Q: What surface of the target does the binder cover?

A: The target is a cytochrome c from an unclassified Sulfurospirillum, possibly a single domain of it. The binder, a nanobody, covers two helical stretches and the loop and short strand between them, where glutamates mingle with hydrophobic side chains. All structures and binding outcomes here come from computation, and none is a measurement.

Q: These are the sequences, each numbered sequentially rather than by an antibody scheme.

Target: MKKIVFLALFCSLLFSSVNADDITGEMVYARKLKNACHVKGDFFSKKHTQQEWKTLYESGKLFQEIEKNCPDIESIKEEHLNHLFEFLFKYAKDTDKIPLC

Starting binder: DVQLVESGGGLVQPGGSLRLSCAASGRTYGSGPMGWFRQAPGKAREFVVAIQGSRPLNDAVSLEGRFTISRDNAKNTVYLQINSLRPEDTAVYYCASSTELLRTKYSPAEKYDYWGQGTLVTVSS

Computed backbone of the complex, before any changes:
Amino acid sequence: MKKIVFLALFCSLLFSSVNADDITGEMVYARKLKNACHVKGDFFSKKHTQQEWKTLYESGKLFQEIEKNCPDIESIKEEHLNHLFEFLFKYAKDTDKIPLC
Amino acid sequence: DVQLVESGGGLVQPGGSLRLSCAASGRTYGSGPMGWFRQAPGKAREFVVAIQGSRPLNDAVSLEGRFTISRDNAKNTVYLQINSLRPEDTAVYYCASSTELLRTKYSPAEKYDYWGQGTLVTVSS
Repeated sequence: MKKIVFLALFCSLLFSSVNADDITGEMVYARKLKNACHVKGDFFSKKHTQQEWKTLYESGKLFQEIEKNCPDIESIKEEHLNHLFEFLFKYAKDTDKIPLC
Repeated sequence: DVQLVESGGGLVQPGGSLRLSCAASGRTYGSGPMGWFRQAPGKAREFVVAIQGSRPLNDAVSLEGRFTISRDNAKNTVYLQINSLRPEDTAVYYCASSTELLRTKYSPAEKYDYWGQGTLVTVSS
């Protein structure tokens, strides 16, 4: 019984590390938004404060807000939307941070 | 894995109304679109309407007043209210859902990962 518990915990950790969520918000931004939207650097992230981005995300309006400023975006995987939010929040208008990409 | 089960199809007279239901079961459904396609005899399958979050997608037909989509999140169910039915609305109606968020006016069938078996709507002439 002790070995089964350790195996389940170990498999949980392995499952997490192999999850499709390995992609970062920076990579989602670069691959989906910069190419499709023809924008550079922190253009998107600086459109809102951290609180504004959080409100958009929590109310389910984040993609709609991106679409407003990027009508050529076709789609984004739901599992990547959280990572994109983390990027936009980290580099929001009211922060001093500038993304390297 | 998600299973979609449609219900509510049947035979109706022109000018009548139907309410189609699509119940999702299995893994909790996310914020991607869930909605309706239809396929009339001898025609290609076409997008009707979907709901993504709180807004309809590609909904010109439903915004013109005959097709209204709604969602009950507690039941994981979407509804299609079809009013003022016409013989050209005769089709098999399919429920579909996607794991991707889609932009407005972009709902190609290949972006939808899960499909129901279909429910037949027949409008007599």

The first design is L101F/Y106K, both in the binder's CDR3. L101 rests against the target's F63, E78 and L81, and Y106 hydrogen-bonds to its E74. What happens?

A: The modelled interface deteriorates. F101 keeps leucine's contacts, but K106 finds no steady partner, and the binder's R103 trades hydrogen bonds to the target's I73 and E74 for a salt bridge with D72. Loosening around E74 may be the cost.

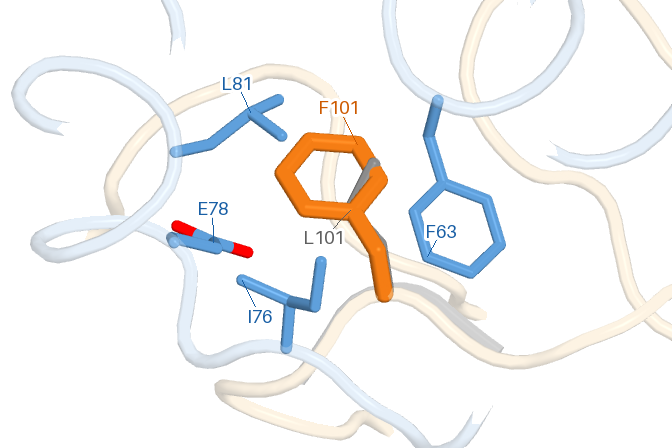
L101F beside the target's F63, I76, E78 and L81, with the old side chain gray, the new one orange and target residues blue. Throughout, dashed lines are the polar contacts of just the one model drawn; the text goes by what most predictions agree on, which may be fewer bonds.

Q: What about S31G/Y106R? S31, in CDR1, hydrogen-bonds to the target's E78, while Y106 holds E74.

A: Predicted binding is much weaker, with no reliable placement of the binder. Removing both hydroxyls may cost it its hold on these glutamates. The starting sequence remains the parent sequence, the one on which further swaps are made.

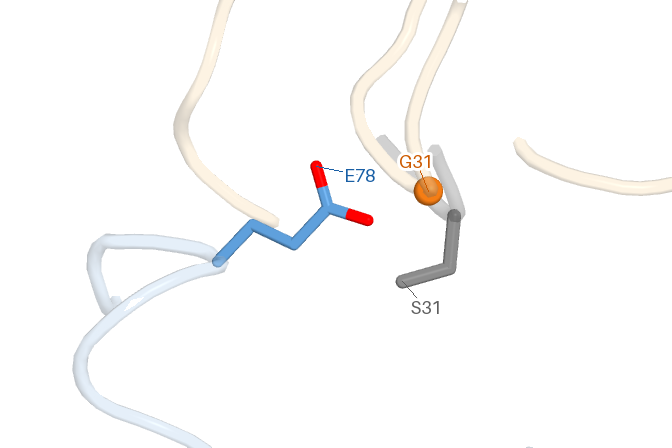
S31G near the target's E78.

Q: E100Y/L102Y changes CDR3. E100 lies along the target's strand, S75 to K77, hydrogen-bonding to S75; L102 only grazes F63, E74 and S75.

A: This is a better predicted binder and becomes the parent sequence. Y100 lies against I76 and K77, and Y102 against S75. Broad rings plausibly cover the strand better, and dropping a negative charge may help near the target's glutamates, though neither swap can be credited alone.

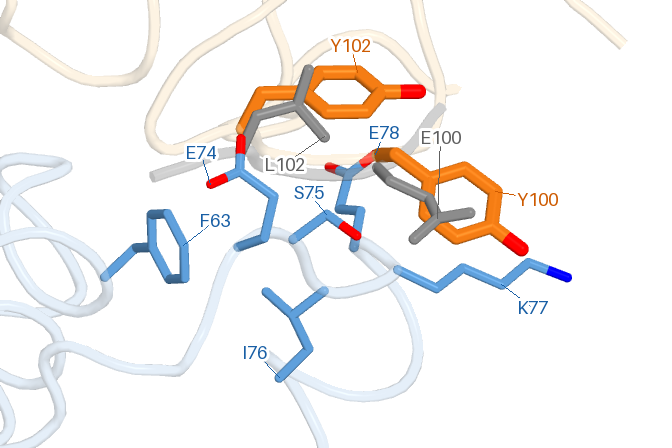
E100Y/L102Y along the target's E74, S75, I76 and K77.

Q: And S31Q/Y100D? S31 now bonds to the target's E78 through its backbone, and Y100 covers I76 and K77.

A: It comes out far behind in the prediction, without a trustworthy pose. Aspartate probably covers the strand poorly and adds charge near E78, though the longer glutamine may contribute.

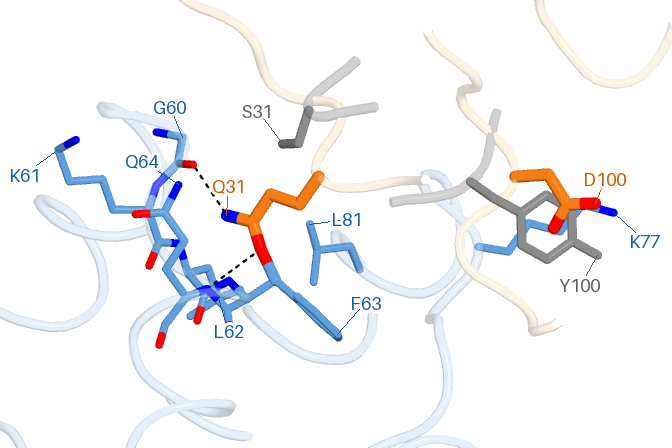
S31Q/Y100D with the target's F63, Q64, K77 and L81.

Q: S31T/P33L alters CDR1, where S31 has that backbone bond to E78 and P33 has no lasting target contact. How does it fare?

A: The modelled interface improves, and both swaps join the parent sequence. T31 hydrogen-bonds to E78 and touches the target's Y57, while the binder's S54 gains a bond to the S59 backbone. Threonine offers both a hydroxyl and a methyl, which may suit this spot. L33 makes no steady contact, so any effect is presumably through loop shape.

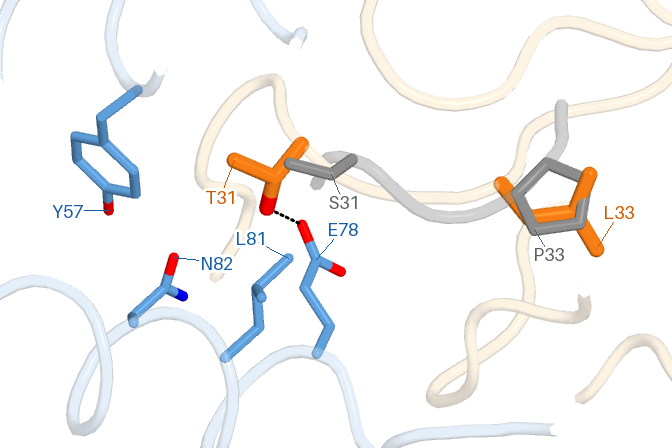
S31T/P33L near the target's Y57, E78, L81 and N82.

Q: Next is L101G/Y102R. L101 sits against the target's F63, E78 and L81, and Y102 against S75.

A: The pair is computed to be very unfavorable, and no dependable pose emerges. Glycine likely leaves the hydrophobic patch uncovered and loosens the loop, while the neighboring ring is also lost.

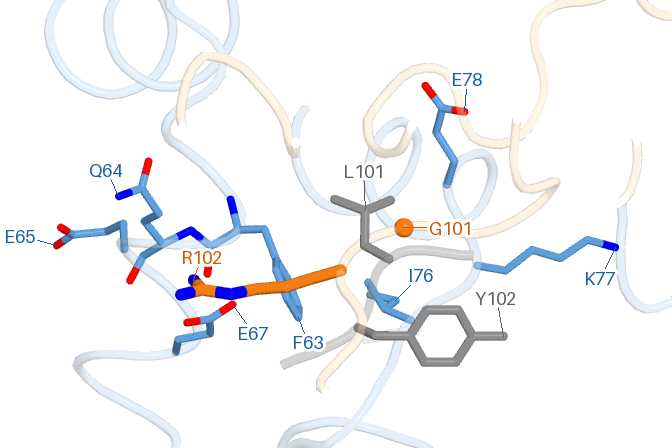
L101G/Y102R, laid onto the earlier design's pose, near the target's F63, E67, I76 and E78.

Q: In CDR2, what does G53T/R55K do? G53 brushes the target's G60; R55 lies against Q64 and forms a salt bridge with E67.

A: Predicted binding is weaker. T53 bonds to the G60 backbone, but the binder's S54 loses its own bond there, and K55 merely skims Q64. The lost salt bridge suggests that positive charge needs arginine's reach here.

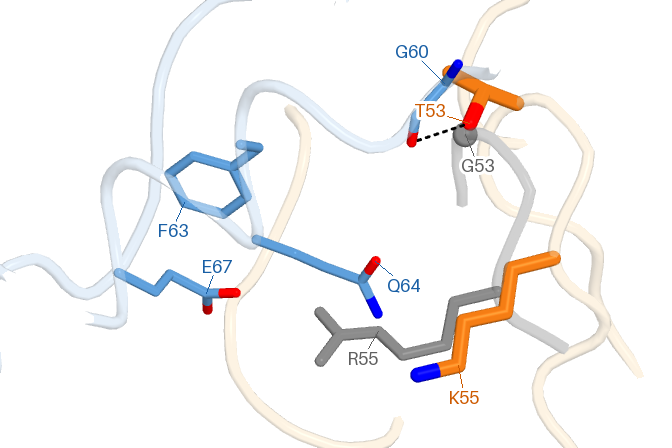
G53T/R55K beside the target's G60, F63, Q64 and E67.

Q: Consider S98N/Y100S in CDR3. S98 hardly reaches the target's E78, and Y100 lies over I76 and K77.

A: It is a much poorer predicted binder, with no convincing placement. Serine is probably too small to replace the ring, though asparagine could also disturb the loop.

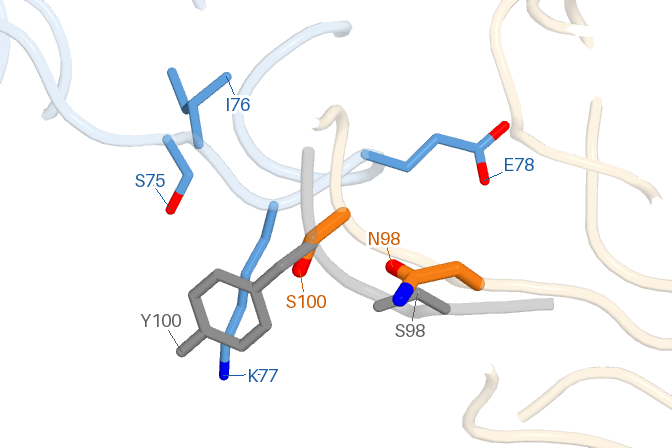
S98N/Y100S near the target's S75, I76, K77 and E78.

Q: How about T31A/Y100H? T31 contacts the target's Y57 and E78, and Y100 its I76 and K77.

A: Predicted binding is essentially unchanged, so the parent sequence stays. H100 covers the same residues, suggesting that another ring can serve. A31 gives up threonine's contacts, but the binder's Y29 picks up Y57 and L81, perhaps compensating.

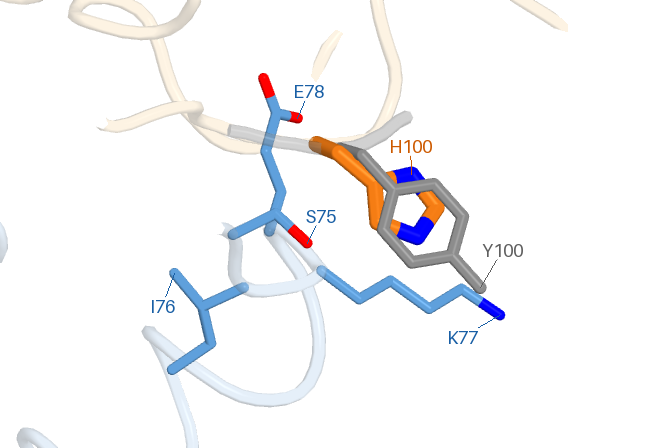
Y100H beside the target's S75, I76, K77 and E78.

Q: Now take Y102F/R103T. Y102 touches the target's S75. R103 hydrogen-bonds to the backbone at E67, C70, P71, I73 and E74.

A: The modelled interface deteriorates sharply. F102 still touches S75 and T103 still bonds to E74, but the other backbone bonds vanish, as do the binder's T104 bonds to E74. Threonine seems too short to replace arginine's reach into the target's loop.

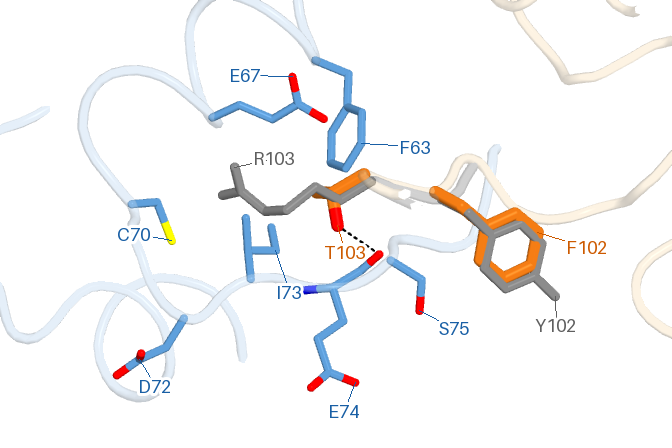
Y102F/R103T among the target's F63, E67, C70, I73, E74 and S75.

Q: With G32H/Y100F, the old residues are G32, whose backbone bonds to the target's E78, and Y100, over I76 and K77. What follows?

A: The design comes out behind in the prediction. F100 retains the strand contacts, and H32 keeps the backbone bond while leaning on E78, but the binder's T31 loses its hydrogen bond to E78. Added bulk may shift CDR1, though the missing tyrosine hydroxyl could also matter.

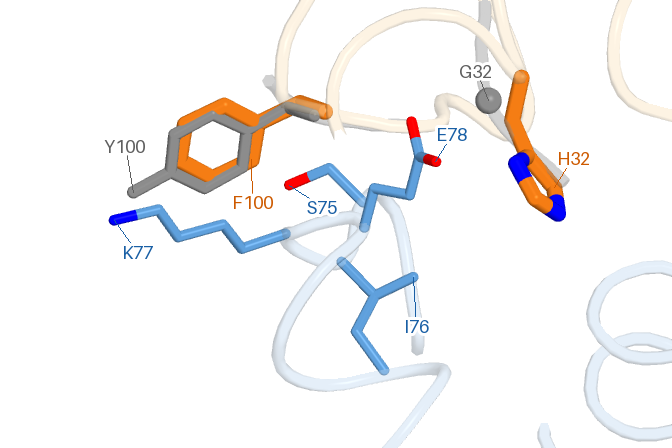
G32H/Y100F near the target's I76, K77 and E78.

Q: And G32A/S54G? G32 bonds to the target's E78, and S54 to the backbone of S59 and G60.

A: This is computed to be unfavorable. A32 preserves its bond, whereas G54 only brushes S59 and G60. Losing serine's hydroxyl and gaining flexibility may loosen CDR2.

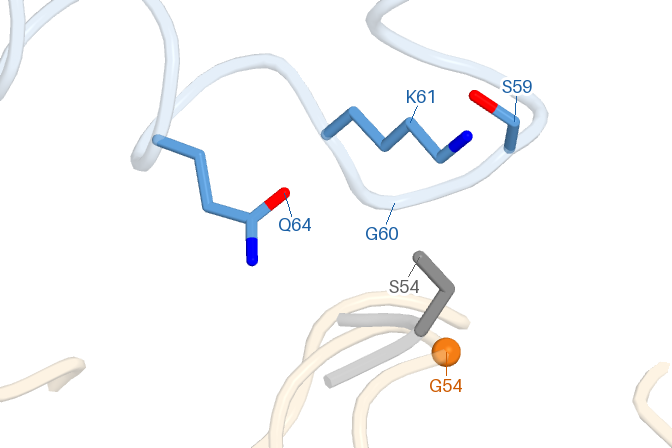
S54G beside the target's S59, G60, K61 and Q64.

Q: R103D/T104K replaces the arginine bonded to the target's loop backbone and the threonine bonded to its E74. What is the result?

A: Predicted binding is far weaker. D103 touches F63 and E67, setting its negative charge close to the glutamate's, and K104 has no stable partner. Repulsion probably compounds the lost hydrogen bonds.

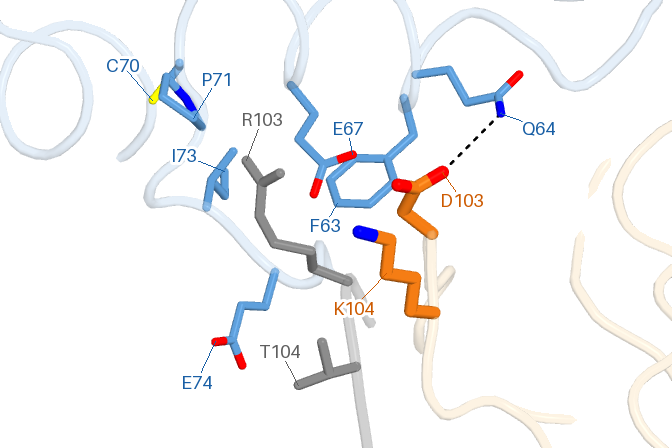
R103D/T104K near the target's F63, E67, C70, P71 and E74.

Q: What of Y100E/Y102L, which restores the starting residues where the tyrosines cover the target's S75, I76 and K77?

A: It falls far behind the parent sequence in the prediction. E100 rests only on K77, L102 makes glancing contacts, and the binder's T104 releases E74. This supports the value of the tyrosine pair without separating its members.

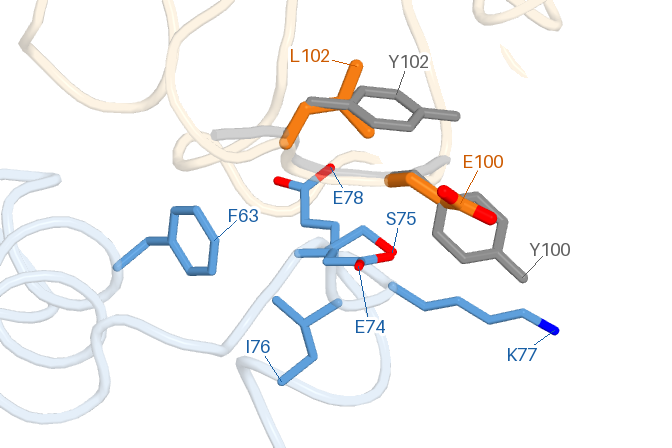
Y100E/Y102L along the target's E74, S75, I76 and K77.

Q: Then comes G53Y/R103I. G53 is just within reach of the target's G60, and R103 bonds along the loop backbone.

A: The result is a much poorer predicted binder. Y53 reaches L81, but the binder's S54 loses its bond to S59. I103 lies against F63, E67 and I73 and keeps only the backbone bond to E74. Nonpolar contact apparently cannot replace arginine's hydrogen bonds, although the bulky Y53 may share the blame.

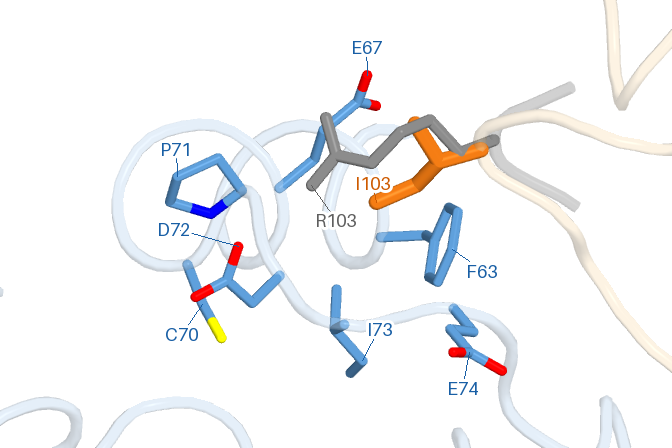
R103I among the target's F63, E67, C70, P71, I73 and E74.

Q: In CDR1, how does Y29F/G32T do? Y29 lies against the target's E78 and N82, and G32 bonds to E78.

A: The modelled interface deteriorates greatly. F29 makes no sustained contact, and T32 touches E78 without the backbone bond. Tyrosine's hydroxyl may suit this polar spot, and a branched residue may distort the loop. The distant T104 also loses its bonds to the target's E74, which the local contacts do not explain.

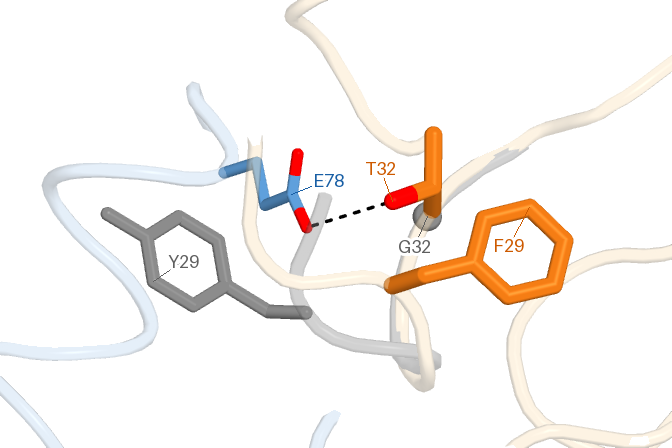
Y29F/G32T near the target's E78, with the old binder laid onto the new pose.

Q: What happens with G53K/Y102N, given G53's light contact with the target's G60 and Y102's contact with S75?

A: It is computed to be strongly unfavorable, and the binder's position is left uncertain. Lysine may crowd CDR2 while asparagine covers less of the strand, but no reliable contacts are available to check this.

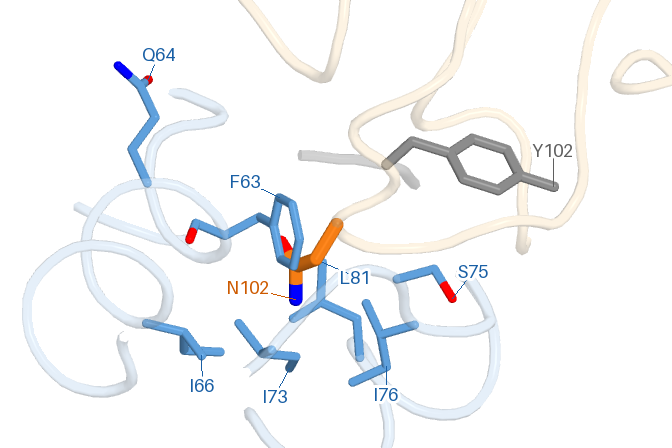
Y102N, laid onto the earlier design's pose, near the target's F63, I73, S75 and I76.

Q: And Y29T/G53N? Y29 touches the target's E78 and N82, and G53 skims G60.

A: Predicted binding is much weaker despite new hydrogen bonds, from T29 to E78 and from N53 to the G60 backbone. The N82 contact disappears, and the binder's S54 loses its G60 bond, as it does with G53T. The new bonds may not repay what is displaced.

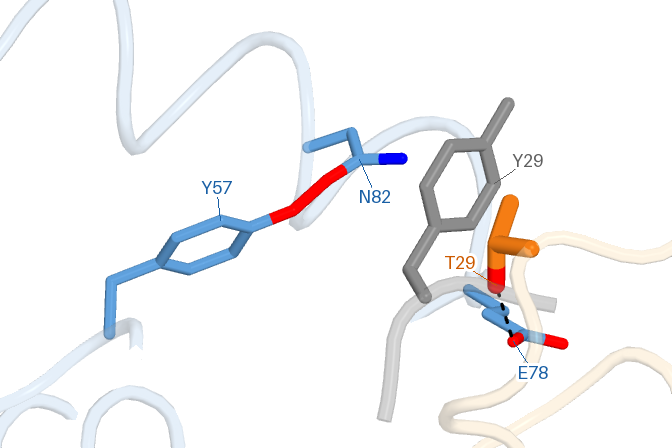
Y29T near the target's Y57, E78 and N82.

Q: Y100I/R103D changes the ring over the target's I76 and K77 and the arginine bonded to its loop. How does it come out?

A: Far behind in the prediction. I100 makes only faint contact with the strand, and D103 again sits near the like-charged E67, while the binder's T104 lets go of E74. Poor coverage and repulsion probably both count.

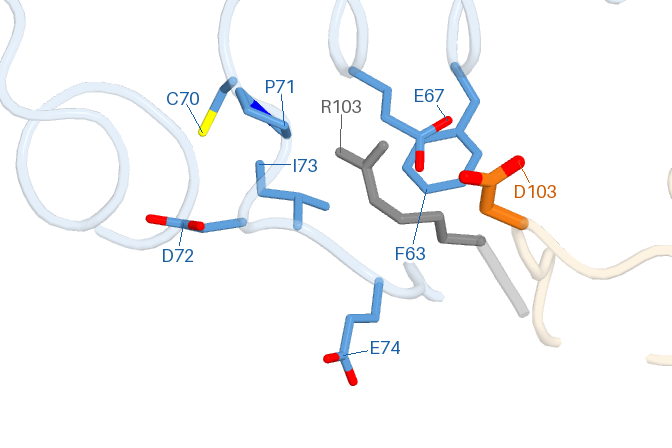
R103D beside the target's F63, E67, C70, P71 and E74.

Q: Which design is best overall?

A: The one carrying S31T/P33L/E100Y/L102Y. It is a far better predicted binder than the start, with moderate confidence in its modelled interface.

Final binder: DVQLVESGGGLVQPGGSLRLSCAASGRTYGTGLMGWFRQAPGKAREFVVAIQGSRPLNDAVSLEGRFTISRDNAKNTVYLQINSLRPEDTAVYYCASSTYLYRTKYSPAEKYDYWGQGTLVTVSS

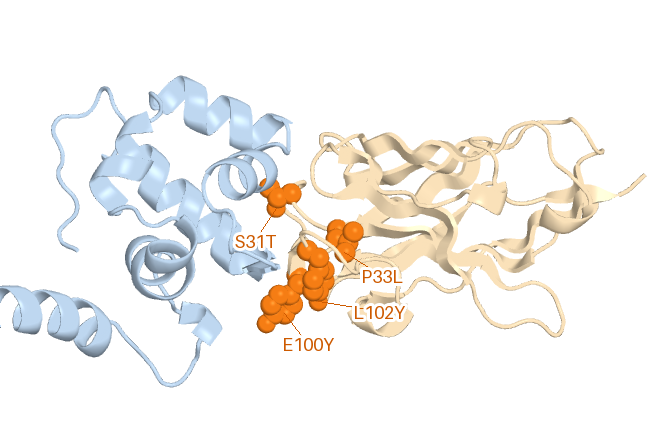
The whole final complex, with the target pale blue, the binder pale orange and side chains that differ from the start as orange spheres.

Q: So what does this target want from a binder?

A: The predictions favor a CDR3 that runs along the target's strand, with T99, L101 and R103 bonding backbone to backbone with the target's E78, I76 and E74. They favor a ring at binder position 100 over I76 and K77, preferably tyrosine or perhaps histidine, and tyrosine at 102 against S75. Leucine at 101 covers F63 and L81, arginine at 103 reaches the loop backbone, and threonine at 104 holds E74.

In CDR1 they favor Y29, T31 and G32 around the target's E78, though alanine at 31 is tolerated alongside H100. In CDR2 they favor G53, S54 bonded to the target's S59 and G60, and R55 paired with E67.

Because the swaps come in pairs, these preferences are inferences. The predictions argue against enlarging the glycines at 32 and 53, putting small or acidic residues at 100, stripping the side chain from 101, and replacing R103, particularly with a negative charge beside the target's E67.